# Designing a minibinder for a Bacteroidota HTH cro/C1-type domain-containing protein

Target sequence: MKKEDLPQEPGALSRLTRELCYVKNEDGKYETALSKGWDIKKEALDSAWVEVNDRVEEARKAVANGEKSPVYYFMELNLMDLAVLSGYTGFFVFFIKRHLKPSVFSSLSDKKLEKYAKAFDITVDELKNFKG

Starting minibinder: GPATYEDLEDIYETSKEVIKENPNPADAAELLVEMLREGARRAGLPEARVEELASQIEQAKHGELLEASIIFIEALEDQMNQ

A model of the two together, with the target as the first chain:
């Protein structure tokens, strides 16, 4: 689930959880999660979202500091691990790990950059020019 | 996805980089075998053959690592053509 798919405000959260939380209770009657456990579910969702945002910000800093390539940032932004990204791009996990190094990334062909750009739903220019 | 000829080219070029980056032959061999095992899985190379080829790389002196890697790459290519 992408970051932008998570609700960010009580109203937006209500729309999402009404789809997930119109559930039959133990007595056989329908009720919303909002009326019983919404505060707990909201707190759990908010906590998970904070963790994602923290990882994305740390990845941005790592790119800005020259420690990681843009591939690392867009993996975190898109909630992809190496295996998932390998599936989208066709690259070996071994190669993706090497592409996380700025020096290796800077030498990638346009053809390889296009595979990453497609996986991340961005342009090659956005990928290539991302500096953190 | 299954192994492609582009993968073989990438394996060959990366083998040269790994060997150059790792003067200790055991360290280079470990990385080469890791990469080549991933290729073997995608090509469908039988495990018995993988172990033989990996052993050749693990026993290789630094100056022999590229040749041993090429032998493994050729086995991958042969498997892909079956």

No experiment stands behind these structures or binding outcomes; all are computed predictions.

## Around the target's Phe92 and Phe94

Each variant was compared with the parent sequence, the best binder so far, and only improvements were carried forward. The first had phenylalanine in place of the binder's Met35 and isoleucine in place of Arg42, both on helix 2. Met35 had rested against target Phe94 and Phe95, while Arg42 had touched target Phe92 and hydrogen-bonded to Ser86 and the Gly90 and Phe91 backbone. The predicted binding call was a large loss. No reliable complex emerged, perhaps partly because isoleucine cannot supply arginine's hydrogen bonds.

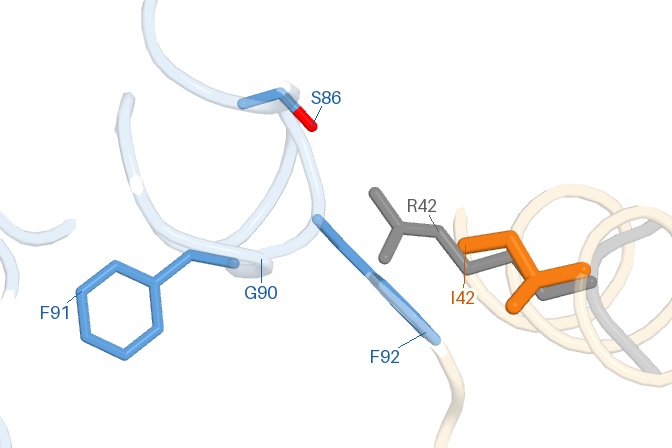
Isoleucine in place of Arg42 near target Ser86, Gly90, Phe91 and Phe92, with the old side chain gray, the new orange and the target blue. Only one of the repeated predictions is pictured each time, with dashes for its possible hydrogen bonds; the text goes by what most predictions agree on, which may be fewer bonds.

Next came tryptophan in place of Val18, a helix 1 residue touching target Phe94, and isoleucine in place of Glu38, which had lain against target Phe92 and Val93 and hydrogen-bonded to the Val93 and Phe94 backbone. With these swapped in, the binder ended up far weaker in the prediction. Its placement was uncertain; crowding or lost hydrogen bonds could have been responsible.

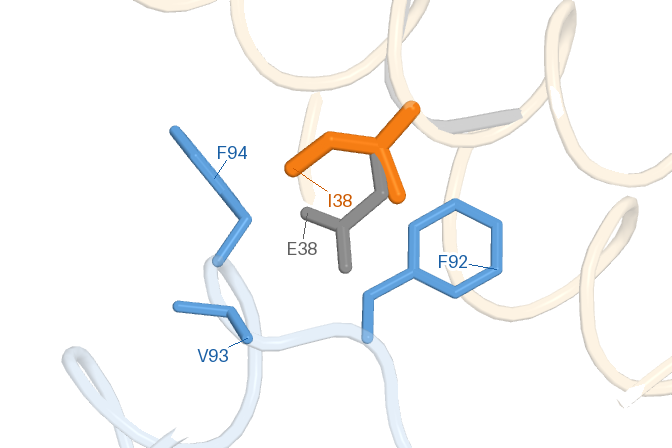
Isoleucine in place of Glu38, overlaid on the parent's pose near target Phe92, Val93 and Phe94.

Alanine in place of Val18, beside target Phe94, was combined with glutamine in place of Arg42, the partner of target Ser86 and the adjoining loop. In summary, predicted binding went sharply downward. No dependable pose was found. Both side chains were shortened and may have fallen short of the target.

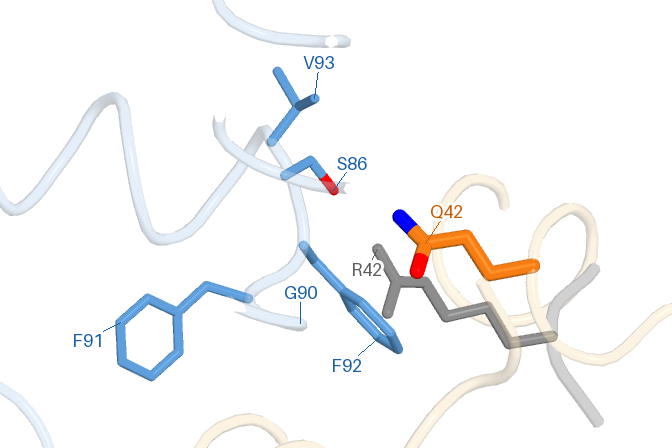
Glutamine in place of Arg42 near target Ser86 and Gly90 through Val93.

Tyrosine in place of Asp7 altered a helix 1 contact with target Phe92. The computed verdict was essentially unchanged binding, and the parent stayed. Tyrosine touched the same ring, suggesting that this position needed no charge and gained little from an aromatic group.

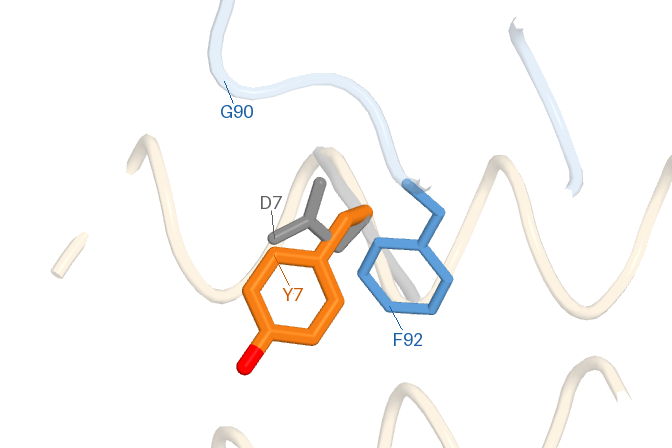
Tyrosine in place of Asp7 near target Gly90 and Phe92.

## Phe94 and the neighboring charges

Methionine in place of Leu31 came with phenylalanine in place of Glu34. Both original helix 2 residues had touched target Phe94, and Glu34 had formed a salt bridge with target Lys97. Modeling suggested that the binder lost much of its affinity. Both replacements still met Phe94, and although the Lys97 bridge vanished, binder Glu6 gained one to target Lys112. The larger or more flexible side chains may have fitted poorly.

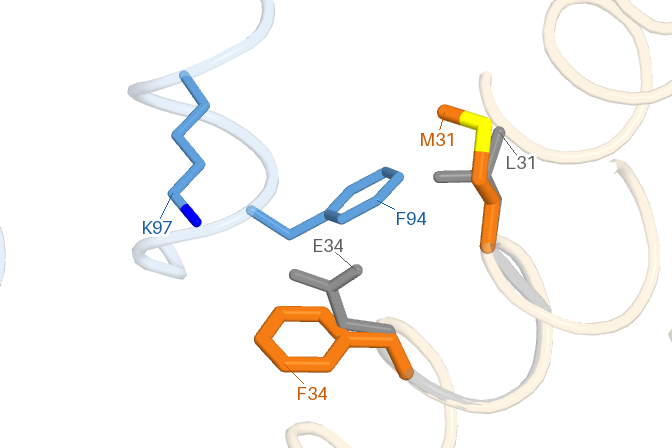
Methionine in place of Leu31 and phenylalanine in place of Glu34 near target Phe94 and Lys97.

Another variant had glutamine in place of Asp10, which had touched target Phe95 and paired with Lys112, and methionine in place of Glu34, the partner of target Phe94 and Lys97. Here, predicted binding got much worse. The complex could not be modeled with confidence. Removing two negative charges facing lysines may have weakened the attraction.

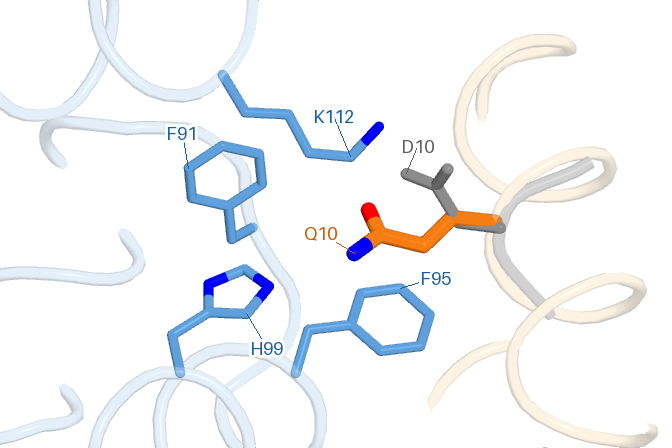
Glutamine in place of Asp10 near target Phe91, Phe95, His99 and Lys112.

Serine in place of Glu34 changed the contact with target Phe94 and Lys97 on its own. The predicted call was a gain, and this variant became the parent sequence. Serine still touched Phe94 but made no salt bridge. The bridge was evidently dispensable, though the contacts did not explain the improvement.

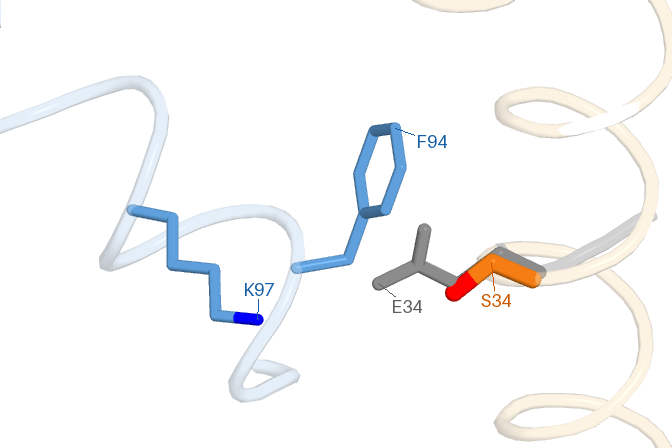
Serine in place of Glu34 near target Phe94 and Lys97.

Isoleucine in place of Thr14 was paired with leucine in place of Glu17. On helix 1, Thr14 had nestled against target Phe94, Phe95 and Arg98, and Glu17 had formed a salt bridge with that arginine. Swapping these in left a much weaker predicted binder. It had no well-defined pose, possibly because two hydrocarbon side chains made poor neighbors for a charged arginine.

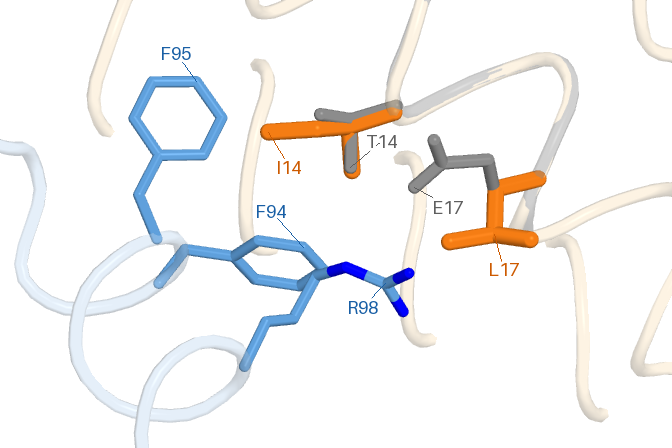
Isoleucine in place of Thr14 and leucine in place of Glu17, overlaid on the parent's pose near target Phe94, Phe95 and Arg98.

Glutamine in place of Glu21, another salt-bridge partner of target Arg98, accompanied tyrosine in place of Glu38, which had hydrogen-bonded to the target's Val93 and Phe94 backbone. The direction of predicted binding was steeply downward. No trustworthy arrangement resulted. Tyrosine, like isoleucine earlier, lacked a carboxylate to accept bonds from backbone amides, but the neutralized Glu21 could also have mattered.

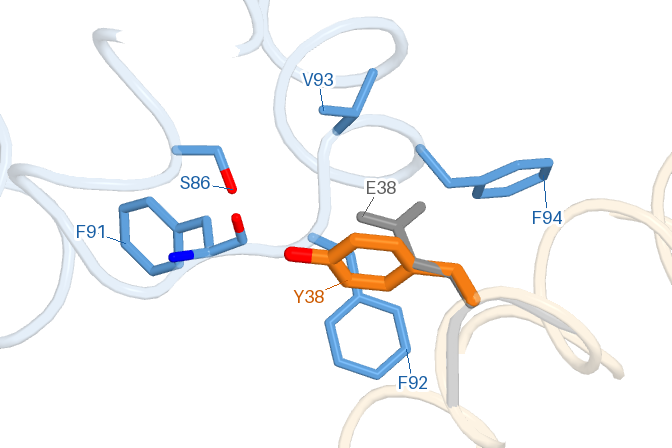
Tyrosine in place of Glu38, overlaid on the parent's pose near target Ser86 and Phe91 through Phe94.

Leucine in place of Ile11, which had leaned on target Phe92, came with asparagine in place of Leu31, beside target Phe94. The modeled verdict was greatly reduced binding. Leu11 reached both Phe92 and Phe95, and Asn31 still met Phe94, but binder Ser34 lost touch with that ring. A polar amide may have suited the aromatic surface poorly, or leucine's different branching may have disturbed the fit.

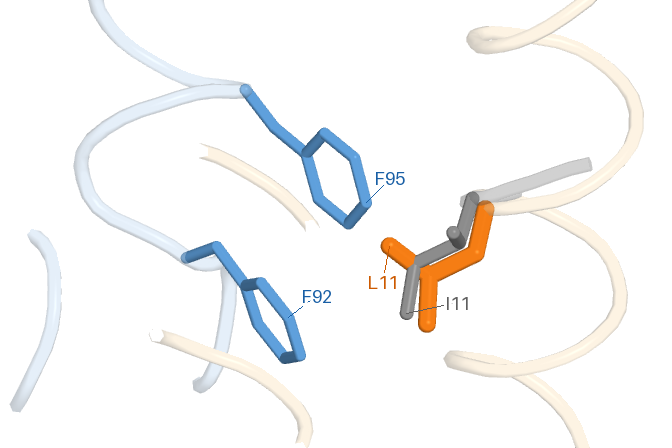
Leucine in place of Ile11 near target Phe92 and Phe95.

## The binder's N-terminus and helix 1

Asparagine in place of Gly1, at the N-terminus, was combined with alanine in place of Pro25, on helix 2. Neither original residue had made steady contact with the target. Modeling suggested that the binder gained affinity, and both substitutions entered the parent sequence. Asn1 only grazed target Ser86, Gly87 and Gly90, and Ala25 stayed clear of the interface. The new contact or an effect on the binder's helix could have helped, but neither substitution was tested alone.

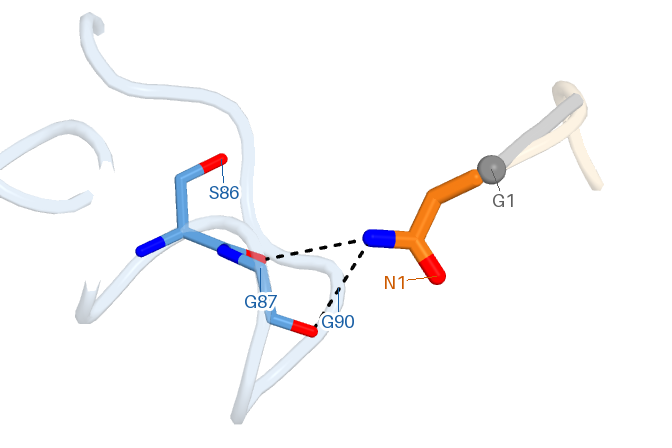
Asparagine in place of Gly1 near target Ser86, Gly87 and Gly90.

Proline in place of Asp10, the partner of target Phe95 and Lys112, was tried with leucine in place of Ile11, beside target Phe92. For this pair, expected binding got far worse. No convincing complex formed. Proline removed the charge and, lacking a backbone amide hydrogen, probably distorted helix 1; leucine's share remained unknown.

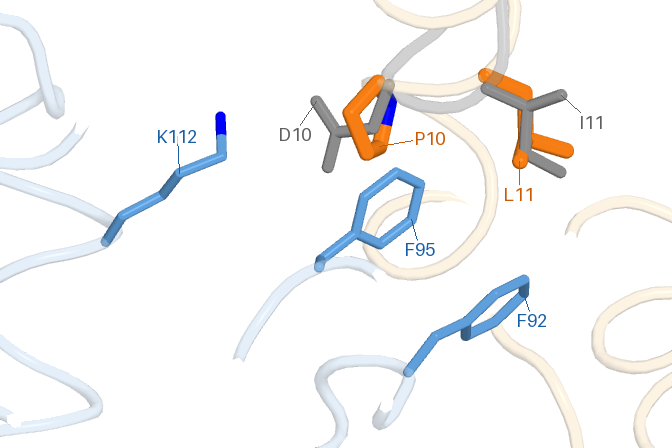
Proline in place of Asp10 and leucine in place of Ile11 near target Phe92, Phe95 and Lys112.

Threonine in place of Val18 exchanged a methyl for a hydroxyl beside target Phe94. The predicted call was a large loss. Thr18 kept no steady contact with the target. Together with the tryptophan and alanine variants, this suggested a need for a nonpolar side chain of about valine's size.

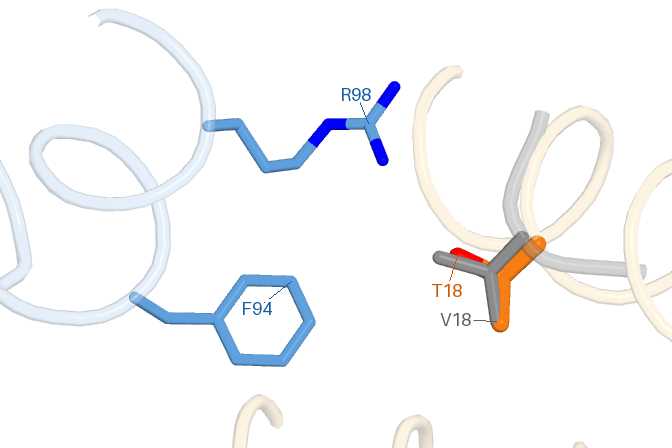
Threonine in place of Val18 near target Phe94 and Arg98.

## The target's lysines and aromatic rings

Glutamate in place of Ser34, which by now only brushed target Phe94, came with alanine in place of Val50, a helix 3 residue without steady target contact. With both swapped in, the binder ended up stronger in the prediction and became the parent sequence. Glu34 again lay against Phe94 and paired with target Lys97, while binder Thr14 lost its Phe94 contact. Ala50 stayed off the interface. Since serine had earlier beaten glutamate, the bridge could not simply be credited; Ala50 or the changed surrounding sequence may have mattered.

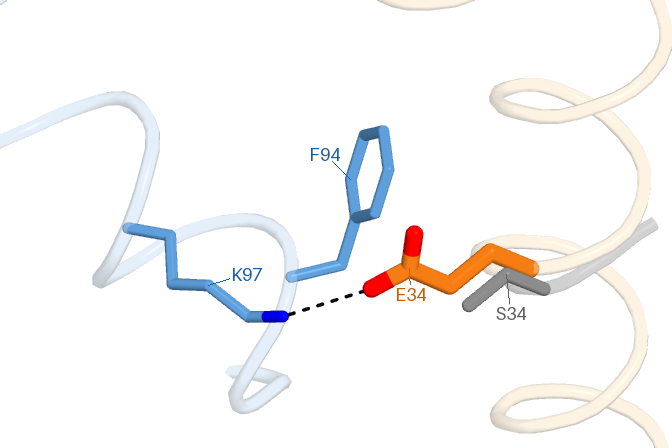
Glutamate in place of Ser34 near target Phe94 and Lys97.

Tryptophan in place of Glu6 altered a helix 1 residue that had formed salt bridges with target Lys111 and Lys115. In short, computed binding moved strongly downward. Trp6 merely rested against Lys115, and binder Asn1 lost the hydrogen bonds it made in this parent to the target's Ser86 and Gly87 backbone. The lysines apparently favored a negative charge over bulk.

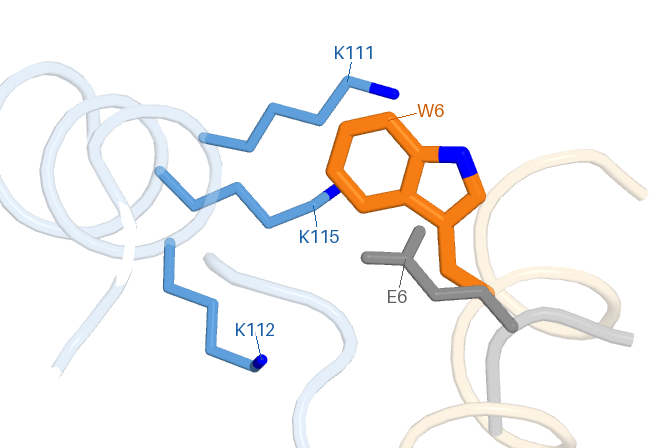
Tryptophan in place of Glu6 near target Lys111, Lys112 and Lys115.

Histidine in place of Asn1, bonded to target Ser86 and Gly87, accompanied glutamine in place of Met35, against target Phe94 and Phe95. The predicted verdict was much reduced binding. His1 kept the Gly87 bond and touched Gly90 but lost the Ser86 bond. Gln35 still met both rings, and binder Thr14 regained Phe94. The lost bond or a polar group against the rings may have been costly.

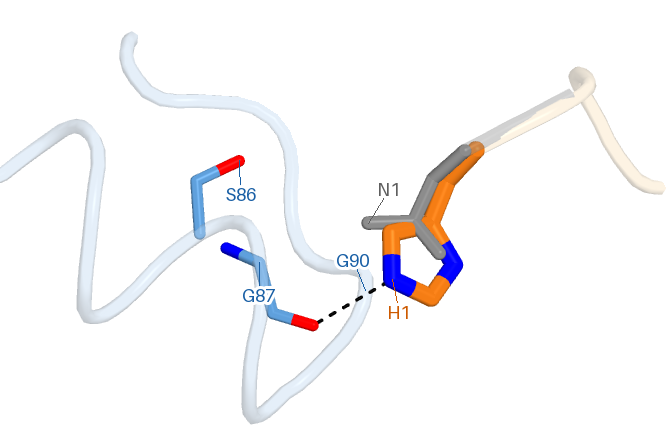
Histidine in place of Asn1 near target Ser86, Gly87 and Gly90.

Glycine in place of Ile11 removed a side chain lying against target Phe92. Modeling suggested a large loss of affinity. Gly11 only skimmed target Phe95, although binder Glu6 gained a bridge to target Lys112. Glycine probably left a gap and loosened the helix.

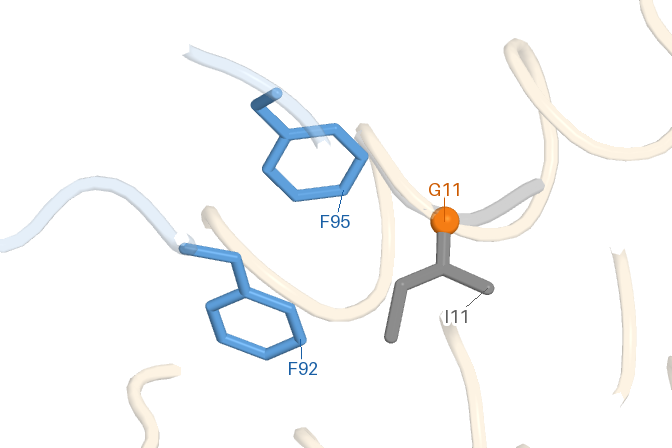
Glycine in place of Ile11 near target Phe92 and Phe95.

Aspartate in place of Asn1, the partner of target Ser86 and Gly87, came with isoleucine in place of Met35, on target Phe94 and Phe95. Predicted binding here got much worse. Asp1 made only faint contacts, while Ile35 touched both rings and binder Thr14 regained Phe94. Aspartate's side chain cannot donate hydrogen bonds to backbone carbonyls, and branched isoleucine may have fitted less well than methionine.

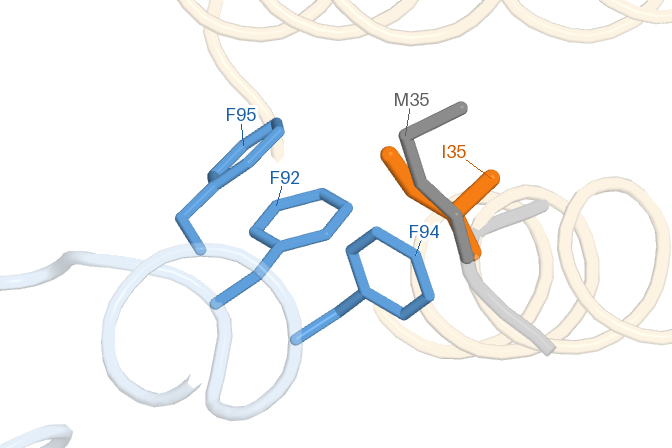
Isoleucine in place of Met35 near target Phe92, Phe94 and Phe95.

Valine in place of Glu6, the partner of target Lys111 and Lys115, was combined with lysine in place of Glu34, the partner of target Lys97. The computed call was a large loss. No reliable pose remained, plausibly because one attraction was removed and another turned into repulsion.

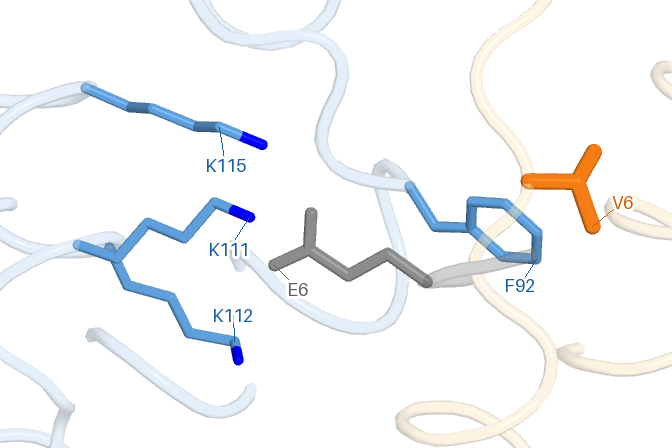
Valine in place of Glu6, overlaid on the parent's pose near target Phe92, Lys111, Lys112 and Lys115.

## What the predictions favored

The best design had asparagine in place of Gly1, alanine in place of Pro25 and alanine in place of Val50, with Glu34 restored. It was predicted to bind far better than the starting minibinder, through a confidently modeled interface.

Final sequence: NPATYEDLEDIYETSKEVIKENPNAADAAELLVEMLREGARRAGLPEARAEELASQIEQAKHGELLEASIIFIEALEDQMNQ

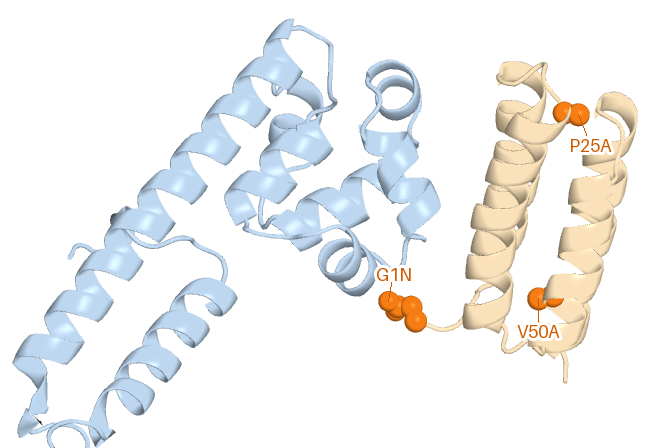
The whole final complex, with the target pale blue, the binder pale orange and side chains that differ from the start as orange spheres.

The predictions favored covering the target's Phe92, Phe94 and Phe95 with the binder's nonpolar Ile11, Val18, Leu31 and Met35, although Val18 made no steady contact in the final model. Binder Thr14 sat against target Phe95 and Arg98. Around this patch, acids met the target's positive charges: Glu6 with Lys111 and Lys115, Asp10 with Lys112, and Glu17 and Glu21 with Arg98. Binder Asn1, Glu38 and Arg42 supplied hydrogen bonds to the target's backbone. Position 34 accepted glutamate or serine, and position 7 aspartate or tyrosine.

Single substitutions argued against a polar residue at binder position 18, glycine at 11 and trading the charge at 6 for bulk. Paired ones warned, less specifically, against proline within helix 1, replacing Met35, Glu38 or Arg42, and making the charged rim more hydrophobic.